# Fitting a minibinder to an ester cyclase

A lone tryptophan sits among the prolines, leucines and phenylalanines that line a site on an ester cyclase from Cytophagales. This protein is the target for a series of variants of a 68-residue minibinder.

Target sequence: MAQSEANKAIVRRYWFELWNDKNGSVLDEIAVEDVKFHFPPGQAHQPPTLRKWFETALIAFPDVHFTLHDELADGDKVVSRWSYEATNTGQFLGRDTTGLKVYDQGIDIFRIDNGKIVEMWVAQDSLGLLQQLKVL

Starting binder: SDDDDGGGGSSADRRRIKKRLISVALEFLVMLGEIKNEDDREYFKAEFKKLTISEQANLLMIYEVELN

Predicted complex (target, then binder):
């Protein structure tokens, strides 16, 4: 019970301080350097680092804002059901900015060890995002 | 995974989307230096075709990270 609340607090810092406040230094406090990052099709391709994932997202979507809809914890895992809104005002896939507003939703699972994120599983609607940006 | 599921117009749209996803992915693999010749291109095209539409879209997000 107390451990689950502490783990949820770490993950709330991930959404609100890292992402919404755009404070990259928070990663040093809440995550290990080599977070195991799962994003299909991960078996055949080296996954990005969590820091690179975050920094790249802010290039294309500097105003991204996450809303946390559900938060569950059990054992060493925390689950976040989220959505975000953003505007494409930076380069994405080497393409000119579009100015288009985008929305996505998804679920992340976090594994916490010794008060730090050590592993993540990300599920998002990447196809929907590409369609909204008119890449397809 | 097969493109056709008997859904009519939506099957044609899915085939078009997959074809576009493959095209975009191959362009980025050239830019990233992973495709240097036609043999490389055929290899990556075949590997990409094994993925679901969702996995293909996710892979483009991974390429975005690698491009930057």
């Amino acid at each position: 019970m107390a451990q689950s609340e502490a783990n949820k607090a770490i993950v709330r810092r991930y959404w609100f301080e890292l992402w919404n406040d755009k404070n990259g230094s928070v990663l040093d406090e809440i995550a290990v350097e080599d977070v195991k990052f799962h994003f299909p099709p991960g078996q055949a391709h080296q996954p990005p680092t969590l820091r690179k994932w975050f920094e790249t997202a802010l290039i294309a979507f500097p105003d991204v804002h996450f809303t946390l809809h559900d938060e569950l914890a059990d054992g060493d895992k925390v689950v976040s059901r989220w959505s975000y809104e953003a505007t494409n005002t930076g380069q994405f896939l080497g393409r000119d900015t579009t100015g288009l507003k985008v929305y996505d939703q998804g679920i992340d699972i976090f594994r916490i060890d010794n008060g730090k994120i050590v592993e993540m599983w990300v599920a998002q609607d990447s196809l929907g995002l590409l369609q909204q940006l008119k890449v397809l | 995974s097969d493109d056709d599921d008997g859904g009519g117009g939506s099957s044609a749209d899915r085939r078009r989307i997959k074809k576009r996803l493959i095209s975009v992915a191959l362009e980025f693999l050239v830019m990233l230096g992973e495709i240097k010749n036609e043999d490389d291109r055929e290899y990556f095209k075949a590997e990409f075709k094994k993925l679901t539409i969702s996995e293909q879209a996710n892979l483009l997000m991974i390429y975005e990270v690698e491009l930057n």

All structures here come from a model, and their effects on binding are predicted, not measured. Each round edits the parent sequence, meaning the best design so far, and is judged against it.

The binder's third helix supplies most of the interface, running past the target's F39, H45 and that tryptophan, W53. Its first helix lies against the target's L93, V135 and L136.

## The third helix and the approach to it

What follows from E to G at position 64? The modelled interface deteriorates sharply. In the third helix, E64 rests against the target's T56, F92 and L93 and hydrogen bonds to the L93 backbone. Glycine only grazes T56 and L93, the binder shifts, and its N68 leaves target I59. Both the lost surface and glycine's tendency to loosen helices may contribute.

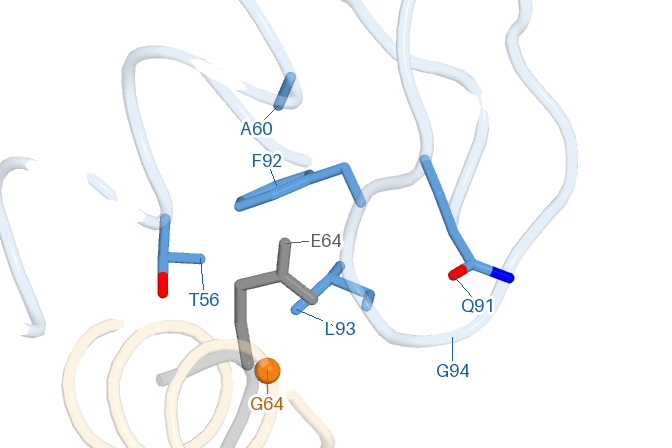
E to G at position 64, with the old side chain gray, the new residue orange, and target residues including T56, F92 and L93 blue. The close-ups each come from a single predicted structure, whose polar contacts are dashed; a bond that most other predictions lack is treated as absent in the text.

How does L to G at position 59 fare? By the model, this variant is far less likely to bind. The leucine touches target H45, whereas the glycine variant cannot be placed with confidence. A more flexible third helix is again a plausible cause.

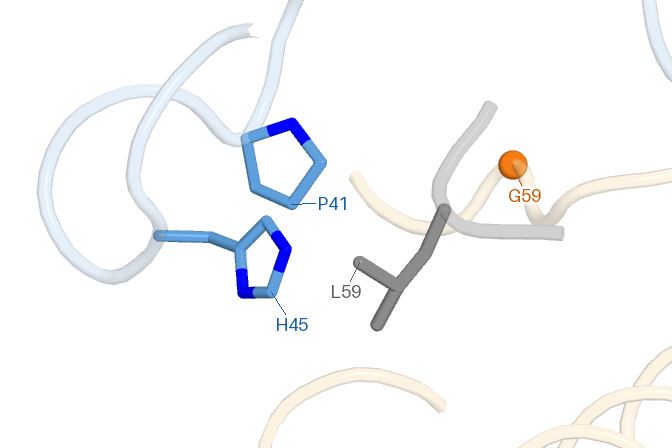
L to G at position 59, laid onto the parent's pose beside target P41 and H45.

Does K to E at position 49, in the second helix, matter? It is predicted to strengthen binding, and E49 joins the parent sequence. Neither residue keeps a steady hold on the target. Binder M31 gains a contact with target G94, but the contacts do not really explain the benefit.

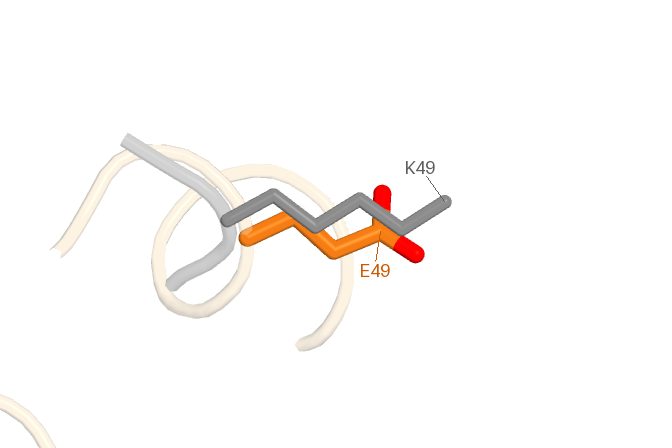
K to E at position 49, with no target residue near enough to draw.

What about E to M at position 66? The design becomes less likely to bind, by the model. This third-helix glutamate hydrogen bonds to target H45 and lies against both H45 and P48. Methionine keeps only the packing with H45, suggesting that a polar partner suits the histidine better here.

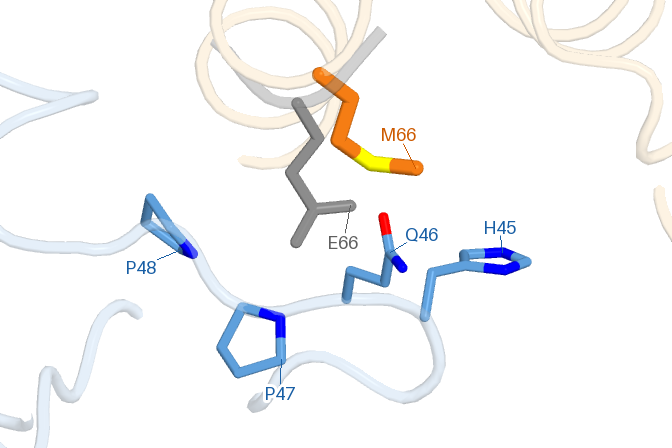
E to M at position 66, near target H45, Q46, P47 and P48.

## The target's tail and its proline-rich loop

Suppose R to Q at position 20 comes with L to F at position 51? The modelled interface improves, and both edits are carried forward. In the first helix, Q20 still touches target L136, giving up a hydrogen bond to the V135 backbone but removing a positive charge near target R95. In the binder's loop, F51 keeps leucine's contact with target P41 and also reaches H45. Less repulsion and broader packing could each help, and this round cannot separate them.

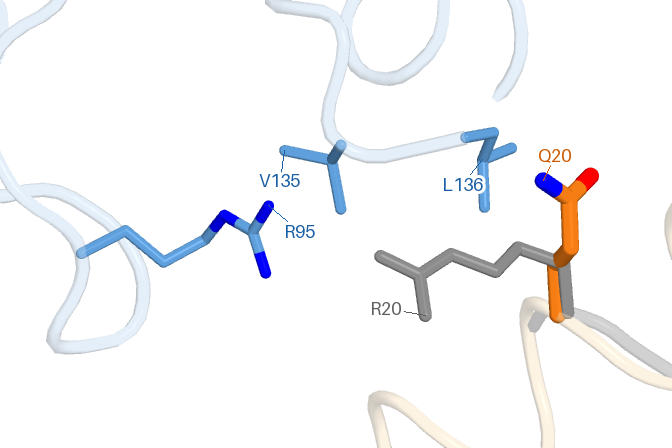
R to Q at position 20, beside target R95, V135 and L136.

What comes of pairing N to L at position 58 with V to I at position 65? Predicted binding weakens greatly, and the model finds no reliable arrangement. Binder N58 touches target F39 and hydrogen bonds to S126 and the P40 backbone, while binder V65 nestles among target P47, P48, K52, W53 and T56. Leucine's side chain cannot make those bonds, though this round alone cannot assign blame.

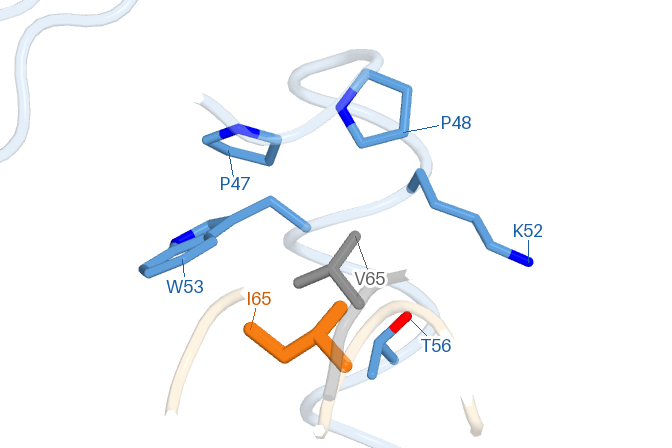
V to I at position 65, overlaid on the parent's pose with target P47, P48, K52, W53 and T56.

## The first helix beside target L93

Where does F to V at position 28 lead? The model finds binding more likely, so V28 enters the parent sequence. Valine touches target L93 just as phenylalanine does, and binder L67 now meets L93 too. Perhaps the smaller side chain lets both helices settle around that leucine.

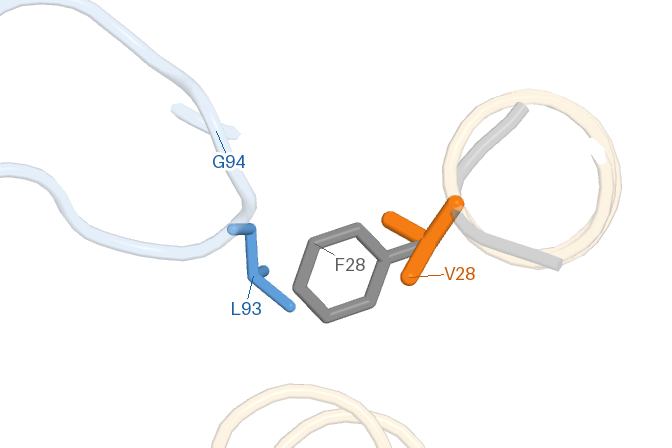
F to V at position 28, next to target L93 and G94.

And V to W at position 24? The modelled interface deteriorates badly. Valine touches only target V135, while tryptophan also reaches L93, R95, L130 and L136. However, binder L60 loses target L130, and binder M61 loses target F39. The large ring seems to gain its contacts at the third helix's expense.

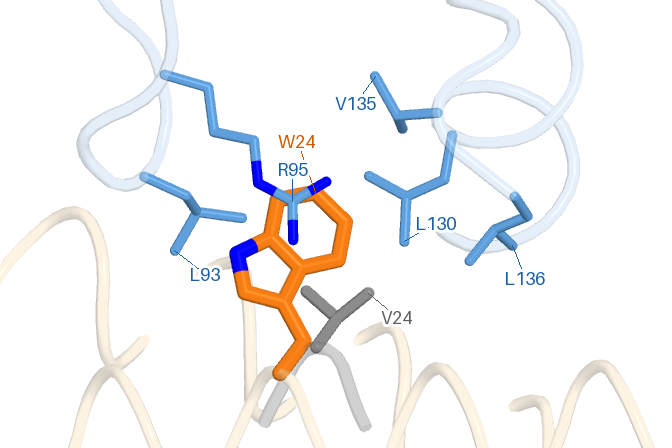
V to W at position 24, among target L93, R95, L130, V135 and L136.

## Around target W53 and F39

What does V to I at position 65 do alone? Predicted binding is about the same, and the parent sequence stays. Isoleucine keeps target K52, W53 and T56 and trades P47 for P48, while binder L59 and I62 lose target H45. Since the extra carbon is tolerated, replacing N58 is the likelier cause of the earlier pair's result.

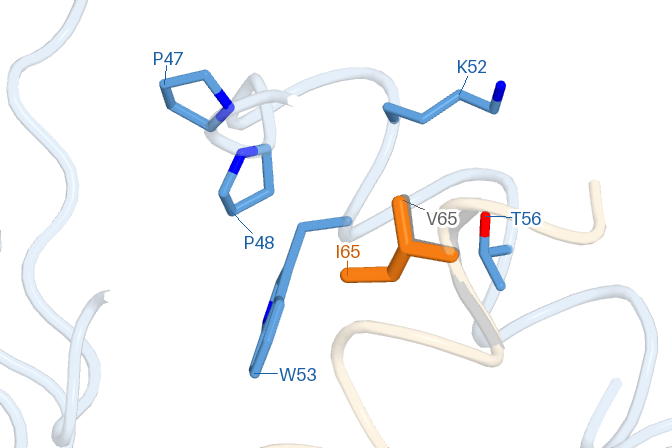
V to I at position 65, facing target P47, P48, K52, W53 and T56.

How does the site respond to I to L at position 62? The modelled interface holds level, and the edit is not kept. Isoleucine meets target F39, H45, Q46 and P47, whereas leucine meets F39 and P48. Hydrophobic contact with F39 may matter more than the exact fit along the loop.

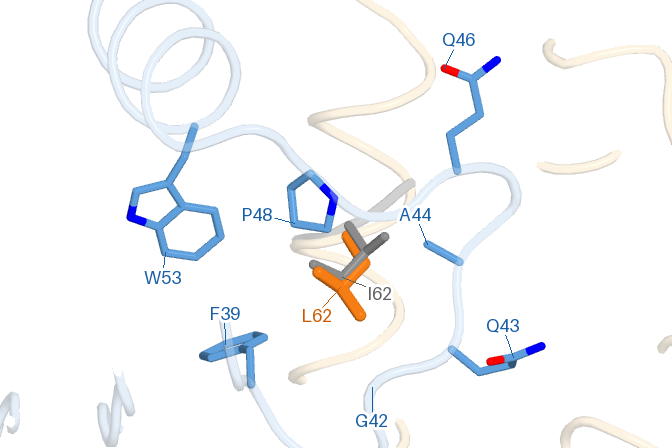
I to L at position 62, with target residues including F39, Q46, P48 and W53.

What if L to A at position 21 accompanies M to L at position 61? The pair is predicted to weaken binding severely, leaving no trustworthy pose. In the parent sequence, L21 leans on target L136, and M61 sits among target F39, W53, F92, S126 and L130. Either edit could disturb hydrophobic packing.

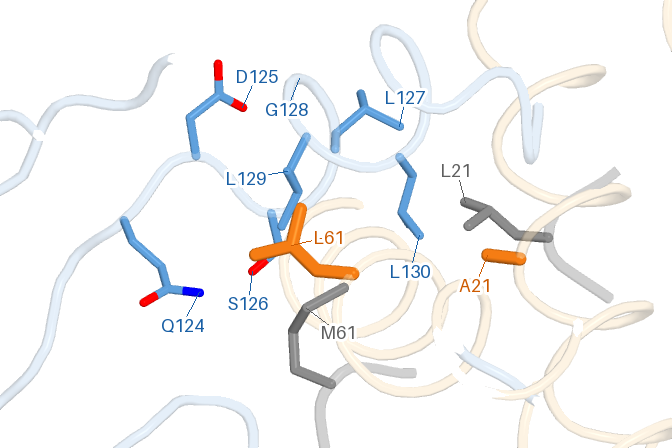
L to A at position 21 and M to L at position 61, laid onto the parent's pose near target S126, L127, L129 and L130.

What about M to L at position 61 with E to A at position 64? By the model, binding is about as likely as before, and neither edit is adopted. L61 retains all of methionine's partners, which points to A21 as the previous round's probable problem. A64 loses target T56 and the backbone hydrogen bond but still touches F92 and L93. That bond thus looks dispensable here, with alanine perhaps supplying the packing and helix stability that glycine lacks.

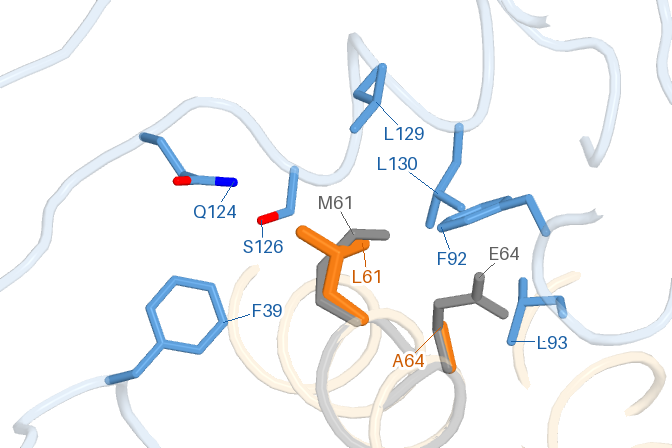
M to L at position 61 and E to A at position 64, near target F39, F92, L93, S126 and L130.

## Along the first helix

Does M to K at position 31 alter the picture? Predicted binding hardly moves, so M31 stays. Methionine rests on target G94, while lysine hydrogen bonds to the backbone of L93 and G94. This stretch of loop appears to accept either kind of contact.

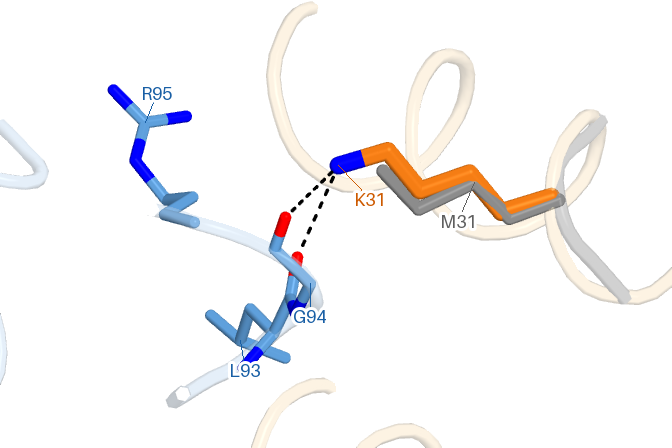
M to K at position 31, beside target L93, G94 and R95.

How does V to L at position 24 compare? The modelled interface is essentially as good, and the parent sequence keeps valine. Leucine holds target V135 and adds L93. There seems to be room for modest growth here, though not for tryptophan.

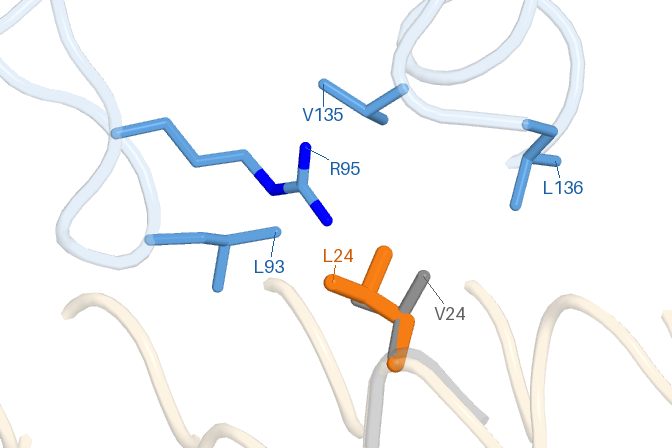
V to L at position 24, near target L93, R95, V135 and L136.

What happens with L to F at position 21? Binding becomes much less likely, by the model. Leucine lies against target L136, but the phenylalanine variant has no dependable placement. Both side chains are hydrophobic, so the ring's size or shape is the probable obstacle.

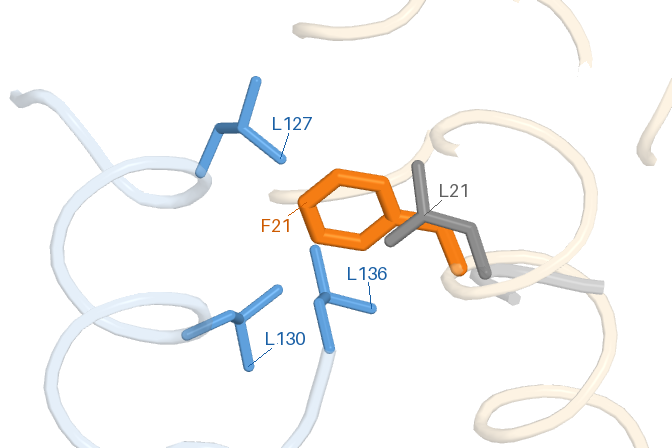
L to F at position 21, overlaid on the parent's pose with target L127, L130 and L136.

## The middle of the third helix

What is the effect of I to W at position 62? Predicted binding is little changed, and I62 remains. Tryptophan keeps target F39 and P47, exchanges H45 and Q46 for F37 and W53, and hydrogen bonds to the F39 backbone. The loop apparently accommodates a large ring without rewarding it.

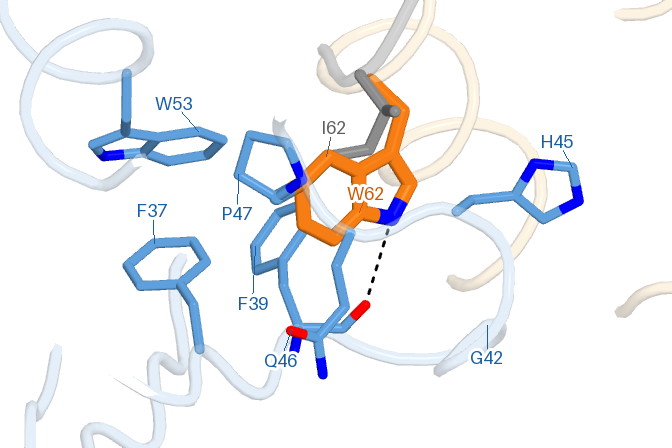
I to W at position 62, among target residues including F37, F39, P47 and W53.

How do E to D at position 27 and L to V at position 59 fare together? The modelled interface neither improves nor deteriorates appreciably, and both are set aside. In the first helix, the shorter D27 loses glutamate's salt bridge to target R95. V59 keeps target P41 but lets go of H45. Neither lost contact looks essential, which fits the idea that glycine at 59 harms the helix itself.

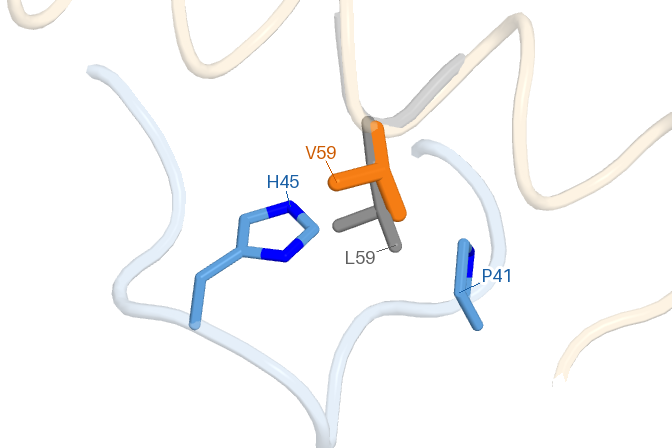
L to V at position 59, beside target P41 and H45.

And A to G at position 57? This edit is predicted to weaken binding markedly. Alanine's methyl group sits against target S126 and L127, whereas glycine makes no lasting contact. The binder shifts, losing contacts elsewhere with target G94, H45 and S126. That methyl probably both seats and stiffens the helix.

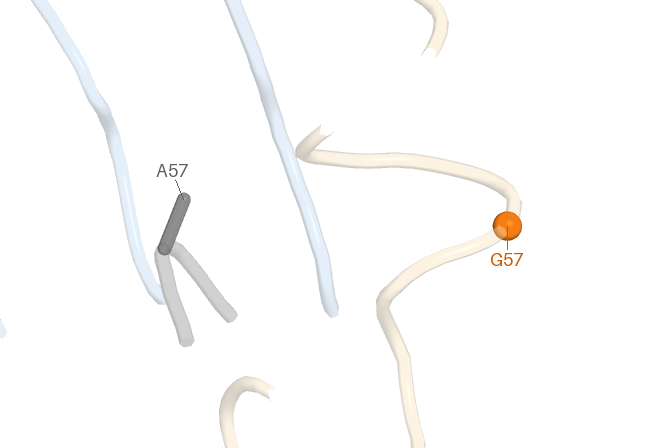
A to G at position 57, with the old binder laid onto the new pose and no target residue close enough to draw.

What does L to F at position 60 bring? The model rates binding far less likely and cannot settle on a pose. Leucine bridges target L93 and L130, and a rigid aromatic ring may not fit between them.

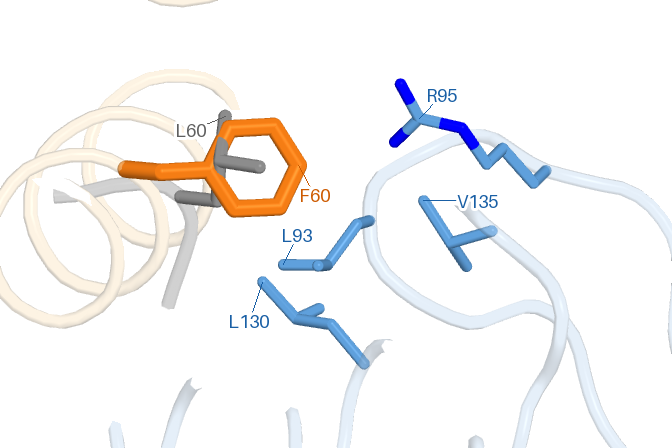
L to F at position 60, laid onto the parent's pose near target L93, R95, L130 and V135.

## The whole interface

The best design combines R to Q at position 20, F to V at position 28, K to E at position 49 and L to F at position 51. By the model, it is far more likely to bind than the starting binder, and its interface is predicted with confidence.

Its sequence is: SDDDDGGGGSSADRRRIKKQLISVALEVLVMLGEIKNEDDREYFKAEFEKFTISEQANLLMIYEVELN

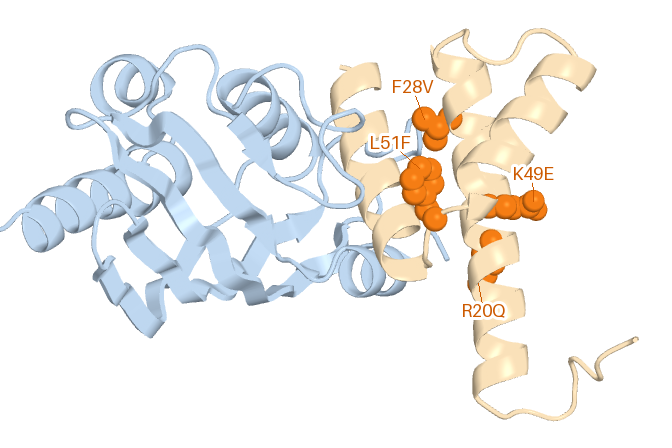
The whole complex, with the target pale blue, the binder pale orange and side chains that differ from the start as orange spheres.

The predictions favor a firm third helix carrying the interface: alanine at 57 against target S126 and L127, a hydrogen-bonding asparagine at 58, and leucine at 60 between target L93 and L130. Hydrophobic side chains at 61, 62 and 65 cover the region around target F39 and W53, with some freedom of shape, especially at 62. Glutamate is preferred to methionine at 66, near target H45.

On the first helix, they favor moderate aliphatic side chains: leucine at 21, valine or leucine at 24, and valine at 28. Neutral Q20 and aromatic F51 are favored as a pair, and E49 helps for no evident reason. The edits to avoid are glycine at 57, 59 or 64, large rings at 21, 24 or 60, and probably shrinking L21 or removing the polar group of N58.